# Shaping a minibinder against Arabidopsis SKP1-like protein 7

A tryptophan in a loop near the end of the target chain marks this site, with a phenylalanine close by and helices bearing tyrosines alongside. The target is SKP1-like protein 7 from Arabidopsis, and the binder is a helical protein of 64 residues. Every structure and binding outcome here is a computational prediction, not a measurement.

Target sequence: MSTKKIMLKSSDGKMFEIEEETARQCQTIAHMIEAECTDNVIPVSNVTSEILEMVIEYCNKHHVDAANPCSDEDLKKWDKEFMEKDQYTIFHLMNAAYDLHIKSLLALAYQTVADMVNDNKWAFE

Starting binder: QNEKIRALIRIIEILIEYLAEKKGSDEAKRFARRYENLKRKVEEGDVDDKSLKEFLKEIVKVLQ

A model of the two together, with the target as the first chain:
Amino acid sequence: MSTKKIMLKSSDGKMFEIEEETARQCQTIAHMIEAECTDNVIPVSNVTSEILEMVIEYCNKHHVDAANPCSDEDLKKWDKEFMEKDQYTIFHLMNAAYDLHIKSLLALAYQTVADMVNDNKWAFE
Amino acid sequence: QNEKIRALIRIIEILIEYLAEKKGSDEAKRFARRYENLKRKVEEGDVDDKSLKEFLKEIVKVLQ
Repeated sequence: MSTKKIMLKSSDGKMFEIEEETARQCQTIAHMIEAECTDNVIPVSNVTSEILEMVIEYCNKHHVDAANPCSDEDLKKWDKEFMEKDQYTIFHLMNAAYDLHIKSLLALAYQTVADMVNDNKWAFE
Repeated sequence: QNEKIRALIRIIEILIEYLAEKKGSDEAKRFARRYENLKRKVEEGDVDDKSLKEFLKEIVKVLQ
């Protein structure tokens, strides 16, 4: 199981191979693996390849760091730098985290949006 | 302009669901009822996106 790979298909048809254990951070994908066996392509219908690549990057970082605990400061710094994206990208990440039920990413995206709102830096203009 | 309004609408809807998870469904339902009325007014052109931004600020305040 630890070396098993699954295939994810983005809304725009791009294919991504990832470790099954990394994918299980997404509650929606974990349920699909249990229901469909691990040999199938799992569609991620509402997430473009650009956003899905970012979601996978987040999940890879958080899976490895949880298994090999490092400085909480380093992980917090990584998260902060990861969220240094334009505001439409942040919205798409929030939507993806919500749809895929990735609670830690949704919380991170929420906090990013809240900070922008509180600082009057919301630029959906 | 319409793209901005659609984005605000989606963010507010996600945050109302997030509010239900964090503060309970009764709180989220109160916000959802206010939101549906506001959404209708914005879609009819009766108010602009400023009202949606203020509503977003209210949700953020409650979640903190």

The binder meets the target with its first and third helices. In each round, a script mutates the reference, meaning the best design so far, and the variant is compared with it.

## Glu17Asp

In the binder's first helix, Glu17 rests against the target's Tyr98. What happens if the acid is one carbon shorter?

The variant is a better predicted binder and becomes the reference. Asp17 keeps the packing and adds a hydrogen bond to Tyr98, probably because its carboxylate is better placed. The binder's Lys4 also gains a hydrogen bond to the target's Phe124 backbone.

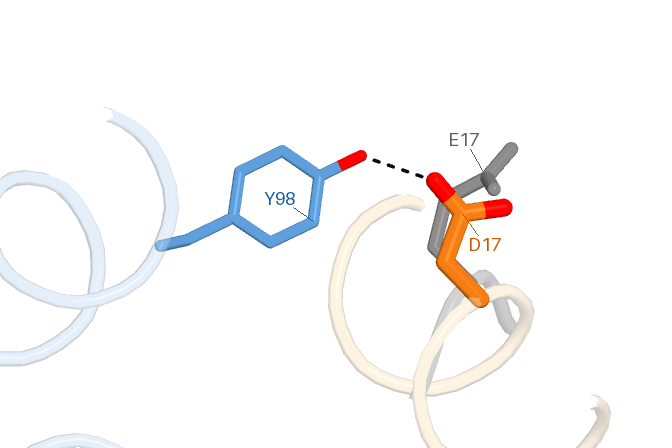
Glu17Asp beside Tyr98, with the old side chain in gray, the new one in orange and the target in blue. Throughout, dashed lines are the polar contacts of just the one model drawn; the text follows the consensus of the predictions, so the two can differ.

## Lys4Pro + Leu15Met + Asp46Glu

The binder's Lys4 packs against Phe124 as well as bonding to it, Leu15 touches the target's Met94 and Tyr110, and Asp46 lies in a loop without steady target contact. How does changing all three fare?

The calculation disfavors it. Pro4 keeps the packing but cannot donate the hydrogen bond, Met15 loses Met94, and Glu46 stays off the interface. Either loss could contribute.

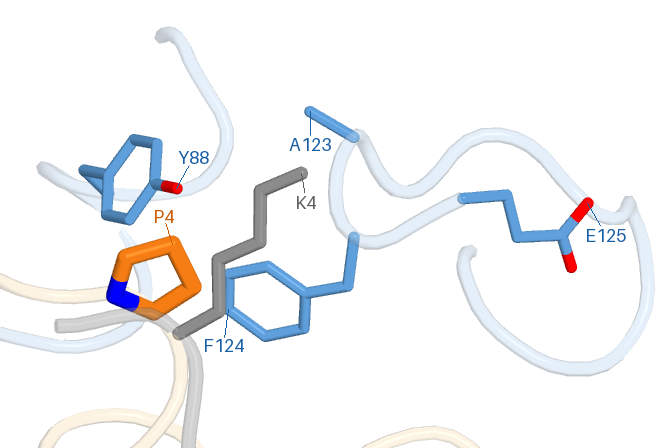
Lys4Pro with the target's Tyr88, Ala123, Phe124 and Glu125.

## Leu15Met

What does methionine do by itself in place of the binder's Leu15, the first-helix residue touching Met94 and Tyr110?

It scores below the reference. Met15 holds only Tyr110, and the binder's Arg10 slips off the target's Phe91. Branched leucine may fill this space more snugly than a flexible, unbranched chain.

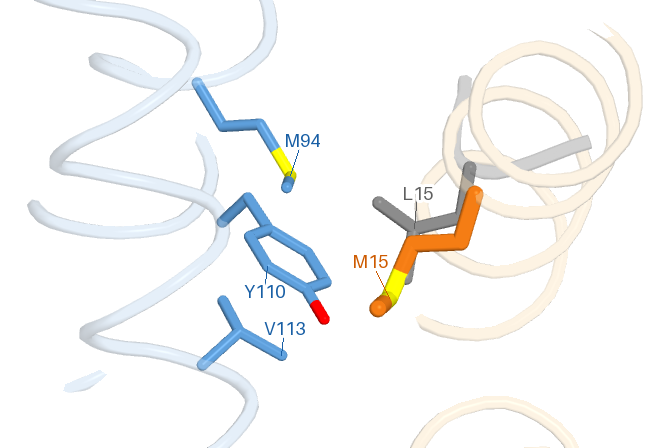
Leu15Met with the target's Met94, Tyr110 and Val113.

## Leu56Arg + Gln64Glu

On the binder's third helix, Leu56 packs against the target's Val117 and Trp122, while the terminal Gln64 grazes Tyr110 and Asn118. Do charges suit these positions?

This is a far poorer predicted binder. Arg56 forms a salt bridge with the target's Glu125 and Glu64 hydrogen-bonds to Asn118, but leucine's packing is gone and Lys4 leaves Phe124. The new polar contacts probably cannot repay the lost hydrophobic ones.

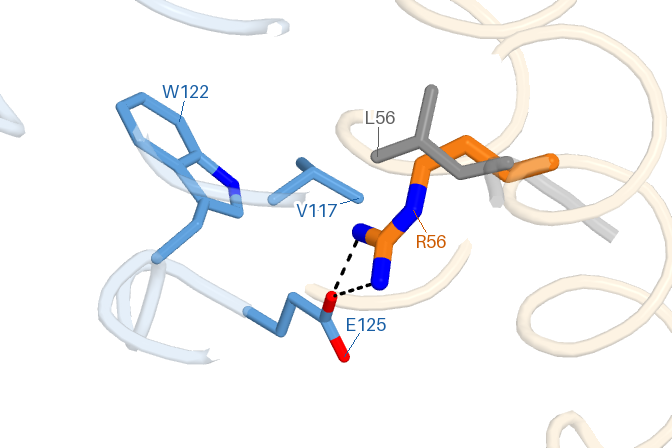
Leu56Arg with the target's Val117, Trp122 and Glu125.

## Ala7Met + Leu63Arg

The binder's Ala7 sits against Phe91 and Phe124, and Leu63, late in the third helix, leans on Tyr110. What follows from lengthening both?

The pair scores below the reference. Met7 additionally reaches the target's Tyr88, whereas Arg63 finds no steady contact. Losing the packing on Tyr110 is a plausible cost, though the two mutations are not separated.

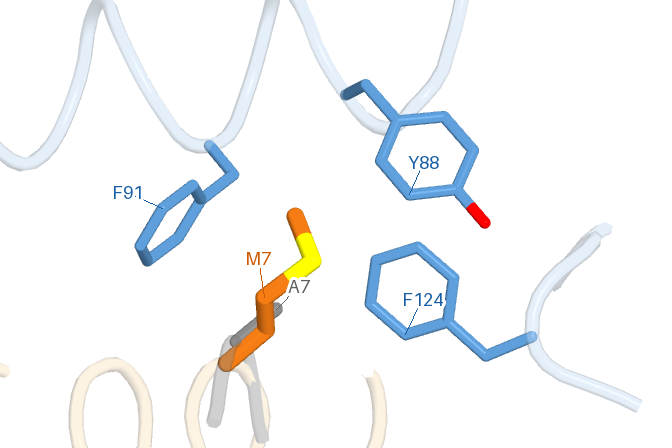
Ala7Met with the target's Tyr88, Phe91 and Phe124.

## Glu3Met + Leu63Ser

Near the binder's start, Glu3 touches Tyr88, and Leu63 still lies on Tyr110. What if the first turns nonpolar and the second small and polar?

The variant scores about level with the reference, which stays. Met3 keeps the Tyr88 contact, and Ser63 both touches and hydrogen-bonds to Tyr110. That bond may compensate for the smaller side chain.

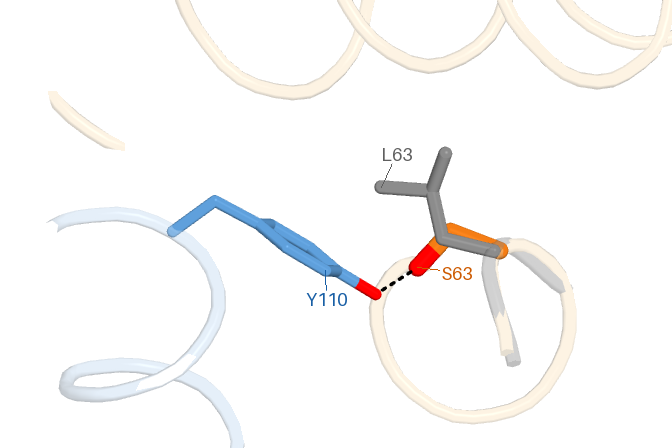
Leu63Ser beside the target's Tyr110.

## Ala7Val + Asp17Met + Val60Met

The binder's Ala7 touches Phe91 and Phe124, Asp17 bonds to Tyr98, and the third helix's Val60 sits against the target's Ala114 and Val117. Does more hydrophobic bulk help?

The calculation strongly disfavors it and cannot place the binder with confidence, so there are no contacts to interpret. Methionine cannot reproduce aspartate's hydrogen bond, and the other mutations might crowd the interface, but the cause is unresolved.

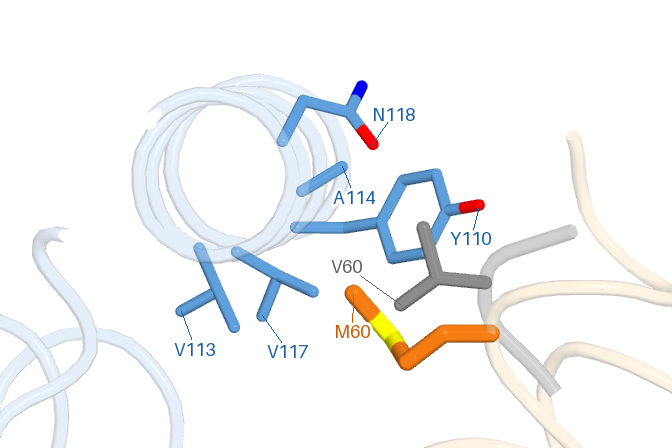
Val60Met with the target's Tyr110, Val113, Ala114, Val117 and Asn118.

## Tyr18Asp

Further along the binder's first helix, Tyr18 packs against the target's Leu106 and Tyr110. Can a small acid take its place?

The result scores far below the reference. Asp18 loses Leu106 and only brushes Tyr110, and the hydrogen bond from Lys4 disappears. This patch apparently needs broad nonpolar cover, which a short carboxylate cannot supply.

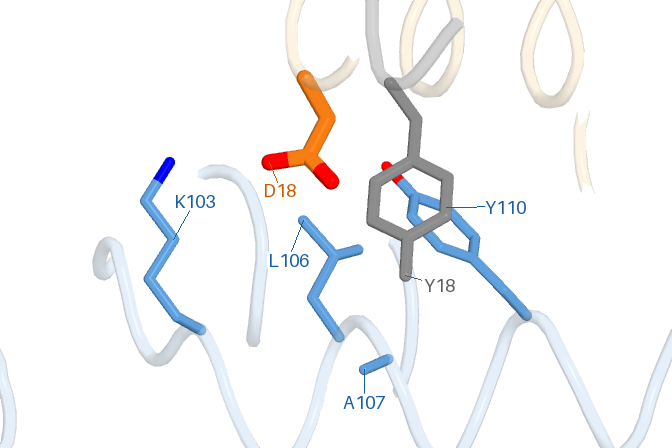
Tyr18Asp with the target's Lys103, Leu106, Ala107 and Tyr110.

## Arg10Lys + Leu63Val

The binder's Arg10 packs on Phe91 and Tyr98, hydrogen-bonds to the target's Asn95 and forms a salt bridge with its Asp99. Leu63 touches Tyr110. Are two conservative swaps interchangeable with the originals?

They give a poorer predicted binder. Val63 retains Tyr110, but Lys10 merely packs on Asn95. Positive charge alone seems insufficient, perhaps because lysine lacks arginine's reach and flat guanidinium group, though valine may share the cost.

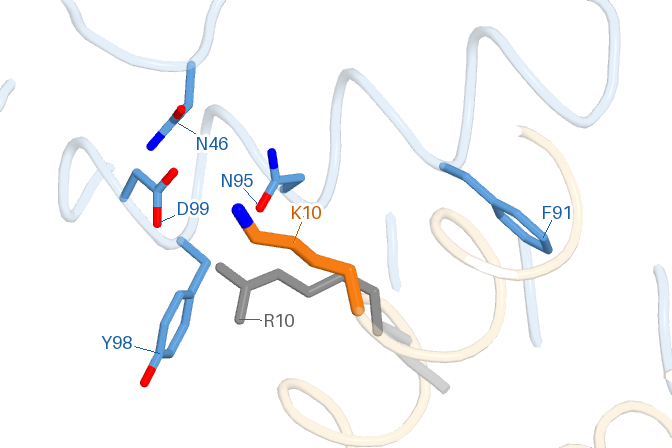
Arg10Lys with the target's Asn46, Phe91, Asn95, Tyr98 and Asp99.

## Lys4Glu + Tyr18Phe + Val60Tyr

In the binder, Lys4 holds Phe124, Tyr18 covers Leu106 and Tyr110, and Val60 meets Ala114 and Val117. What comes of reversing a charge, removing a hydroxyl and adding a ring?

The combination is heavily disfavored by the calculation, with no reliable binding arrangement emerging. Glutamate cannot donate lysine's hydrogen bond, and tyrosine may be too bulky at position 60. Phe18 cannot be judged separately.

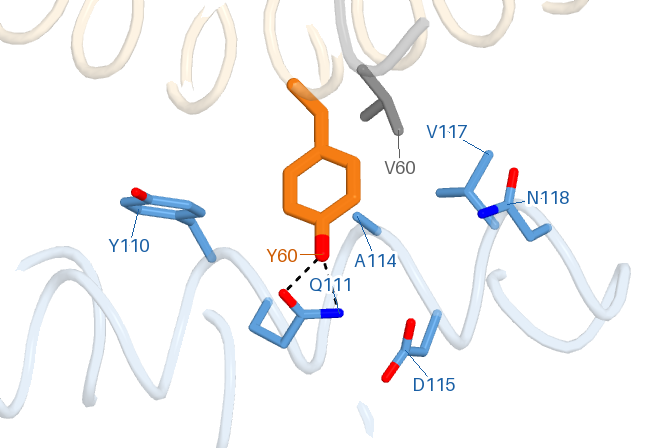
Val60Tyr with the target's Tyr110, Gln111, Ala114, Asp115, Val117 and Asn118.

## Arg10Gln + Ile14Gln + Val60Trp

The binder's Arg10 bridges to Asp99, Ile14 packs a turn away against Met94, Asn95 and Tyr98, and Val60 touches Ala114 and Val117. How do two amides and a large ring compare?

They score below the reference. Gln10 keeps Phe91 and the Asn95 bond but loses the salt bridge. Gln14 hydrogen-bonds to Asn95 and Tyr110 while leaving Met94, and Trp60 trades Val117 for the target's Tyr110 and Gln111. The new contacts seemingly fail to offset the losses.

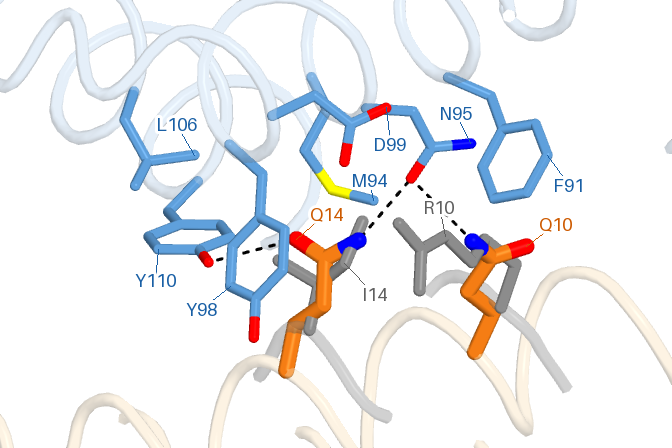
Ile14Gln and Arg10Gln with the target's Phe91, Met94, Asn95, Tyr98, Asp99, Leu106 and Tyr110.

## Arg10Val

What if only the binder's Arg10 changes, with valine facing its partners Phe91, Asn95, Tyr98 and Asp99?

The calculation disfavors the mutation. Val10 touches only Asn95, and several contacts elsewhere rearrange. This isolates a preference for arginine over valine, and the Asp99 salt bridge, also missing with lysine and glutamine, is a likely reason.

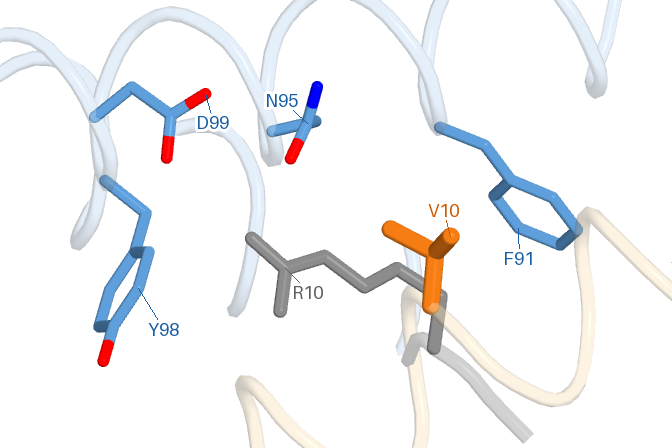
Arg10Val with the target's Phe91, Asn95, Tyr98 and Asp99.

## Ala7Met + Glu44Arg + Lys57Ala

The binder's Ala7 touches Phe91 and Phe124, Glu44 in the second helix has no steady target contact, and Lys57 in the third lies on Val117. Where does this trio land?

It scores above the reference and replaces it. Met7 again reaches Tyr88, Arg44 stays off the interface, and Ala57 hardly meets Val117. The binder's Gln64 gains a hydrogen bond to Asn118. Methionine's wider aromatic contact is a plausible benefit, but it also appeared in a disfavored pair, and no variant isolates it.

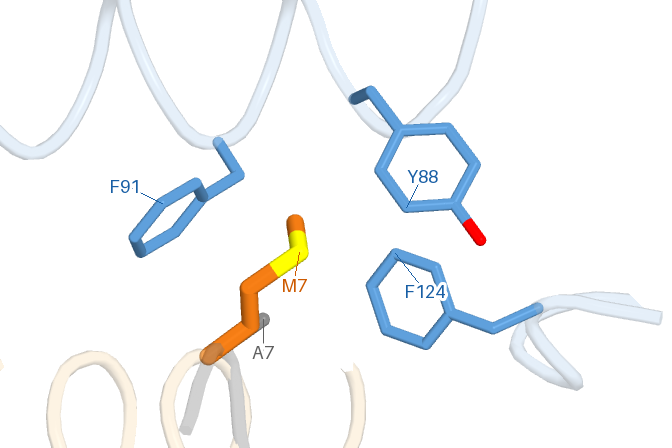
Ala7Met among the target's Tyr88, Phe91 and Phe124.

## Leu15Met

In this reference, the binder's Leu15 still touches Met94 and Tyr110. Does the changed background alter the response to methionine?

Once more the variant is a poorer predicted binder. Met15 loses Met94, Met7 loses Tyr88, and the binder's Lys53 shifts its hydrogen bond from the target's Ala123 backbone to that of Phe124. The repeat supports a preference for leucine's shape.

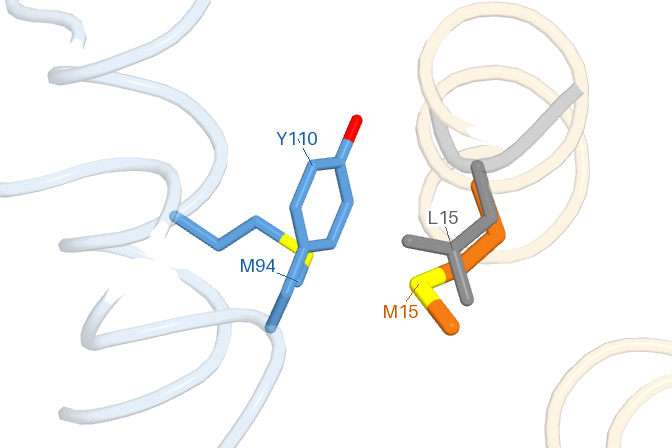
Leu15Met with the target's Met94 and Tyr110.

## Leu8Met + Glu21Lys

The binder's Leu8 packs against the loop residues Trp122 and Phe124, while Glu21, further down the same helix, grazes the target's Lys103. What does this pair do?

The calculation disfavors it. Met8 keeps only Phe124, and Lys21 makes no steady contact. Reduced packing on the tryptophan or repulsion between the lysines could be responsible.

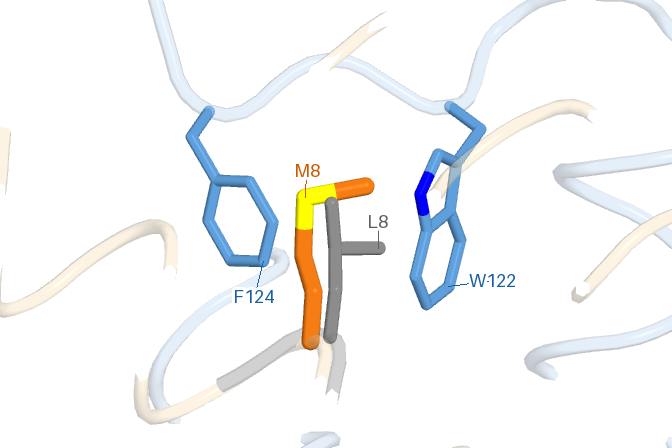
Leu8Met with the target's Trp122 and Phe124.

## Ile11Ser + Asp48Gly

The binder's Ile11 rests on Phe91 from the first helix, and Asp48 sits in a loop with no steady target contact. What happens when both shrink?

The variant is favored by the calculation and becomes the reference. Ser11 still touches Phe91 and hydrogen-bonds to Asn95, a bond that Arg10 gives up. The binder's Leu56 reaches Phe91, Lys53 packs on Phe124, and Gln64 bonds to Tyr110, although Ile14 leaves Met94. Serine may let the helices settle differently, but Gly48 could also help by easing the loop's geometry.

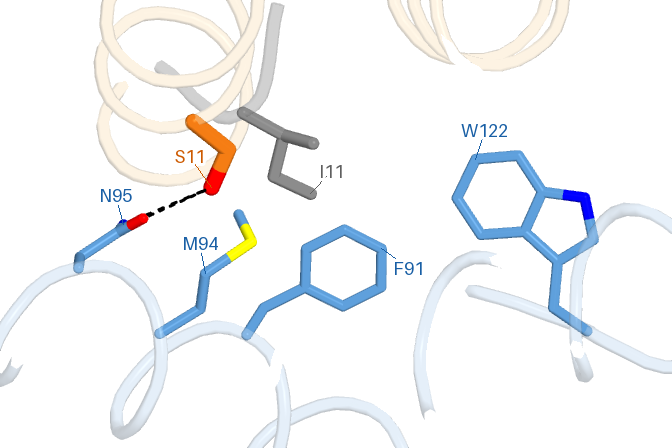
Ile11Ser with the target's Phe91, Met94, Asn95 and Trp122.

## Leu15Met + Val60Ile + Leu63Tyr

The binder's Leu15 touches Met94 and Tyr110, Val60 meets Ala114 and Val117, and Leu63 lies on Tyr110. How does reshaping these three contacts fare?

The design scores below the reference. All three positions keep their partners, including Met94 this time, and Ile60 adds Tyr110, while Gln64 loses its bond to that tyrosine. The contacts explain little here, so any drawback of Met15 is probably subtler than simply losing Met94.

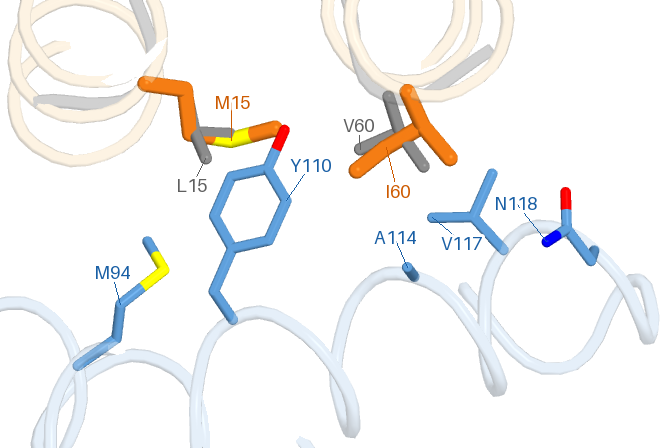
Val60Ile and Leu15Met with the target's Met94, Tyr110, Ala114, Val117 and Asn118.

## What this target wants from a binder

The best design carries Ala7Met + Ile11Ser + Glu17Asp + Glu44Arg + Asp48Gly + Lys57Ala. It is a far better predicted binder than the start, and its interface is modelled with confidence.

Final binder: QNEKIRMLIRSIEILIDYLAEKKGSDEAKRFARRYENLKRKVERGDVGDKSLKEFLAEIVKVLQ

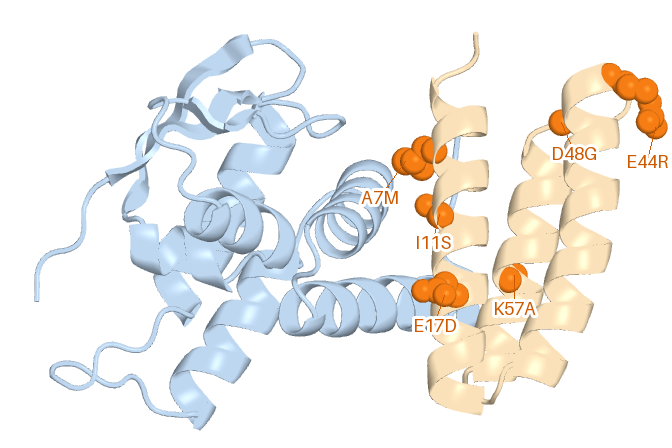
The final complex, with the target in pale blue, the binder in pale orange and side chains differing from the start as orange spheres.

On the binder's first helix, the predictions favor Arg10 for its salt bridge to the target's Asp99, Asp17 for its hydrogen bond to Tyr98, Leu15 against Met94 and Tyr110, and a large ring at position 18 over Leu106 and Tyr110. Ile14 packs between these positions, against Asn95 and Tyr98. Met7 among the target's aromatic residues and a small, hydrogen-bonding Ser11 beside Asn95 are also favored, though only in combination with other mutations.

The target's loop is held by the binder's Lys4 and Leu8 at Phe124, and by Lys53 and Leu56 at Trp122. Further along the third helix, the predictions lean toward compact Val60 against Ala114 and Val117, and toward keeping position 63 in contact with Tyr110, through leucine or possibly serine.

The clearest mutations to avoid, by these calculations, are Tyr18Asp, Leu15Met and Arg10Val. With less certainty, because other mutations accompanied them, the predictions also disfavor replacing Lys4, putting arginine at position 56 or 63, and enlarging Val60.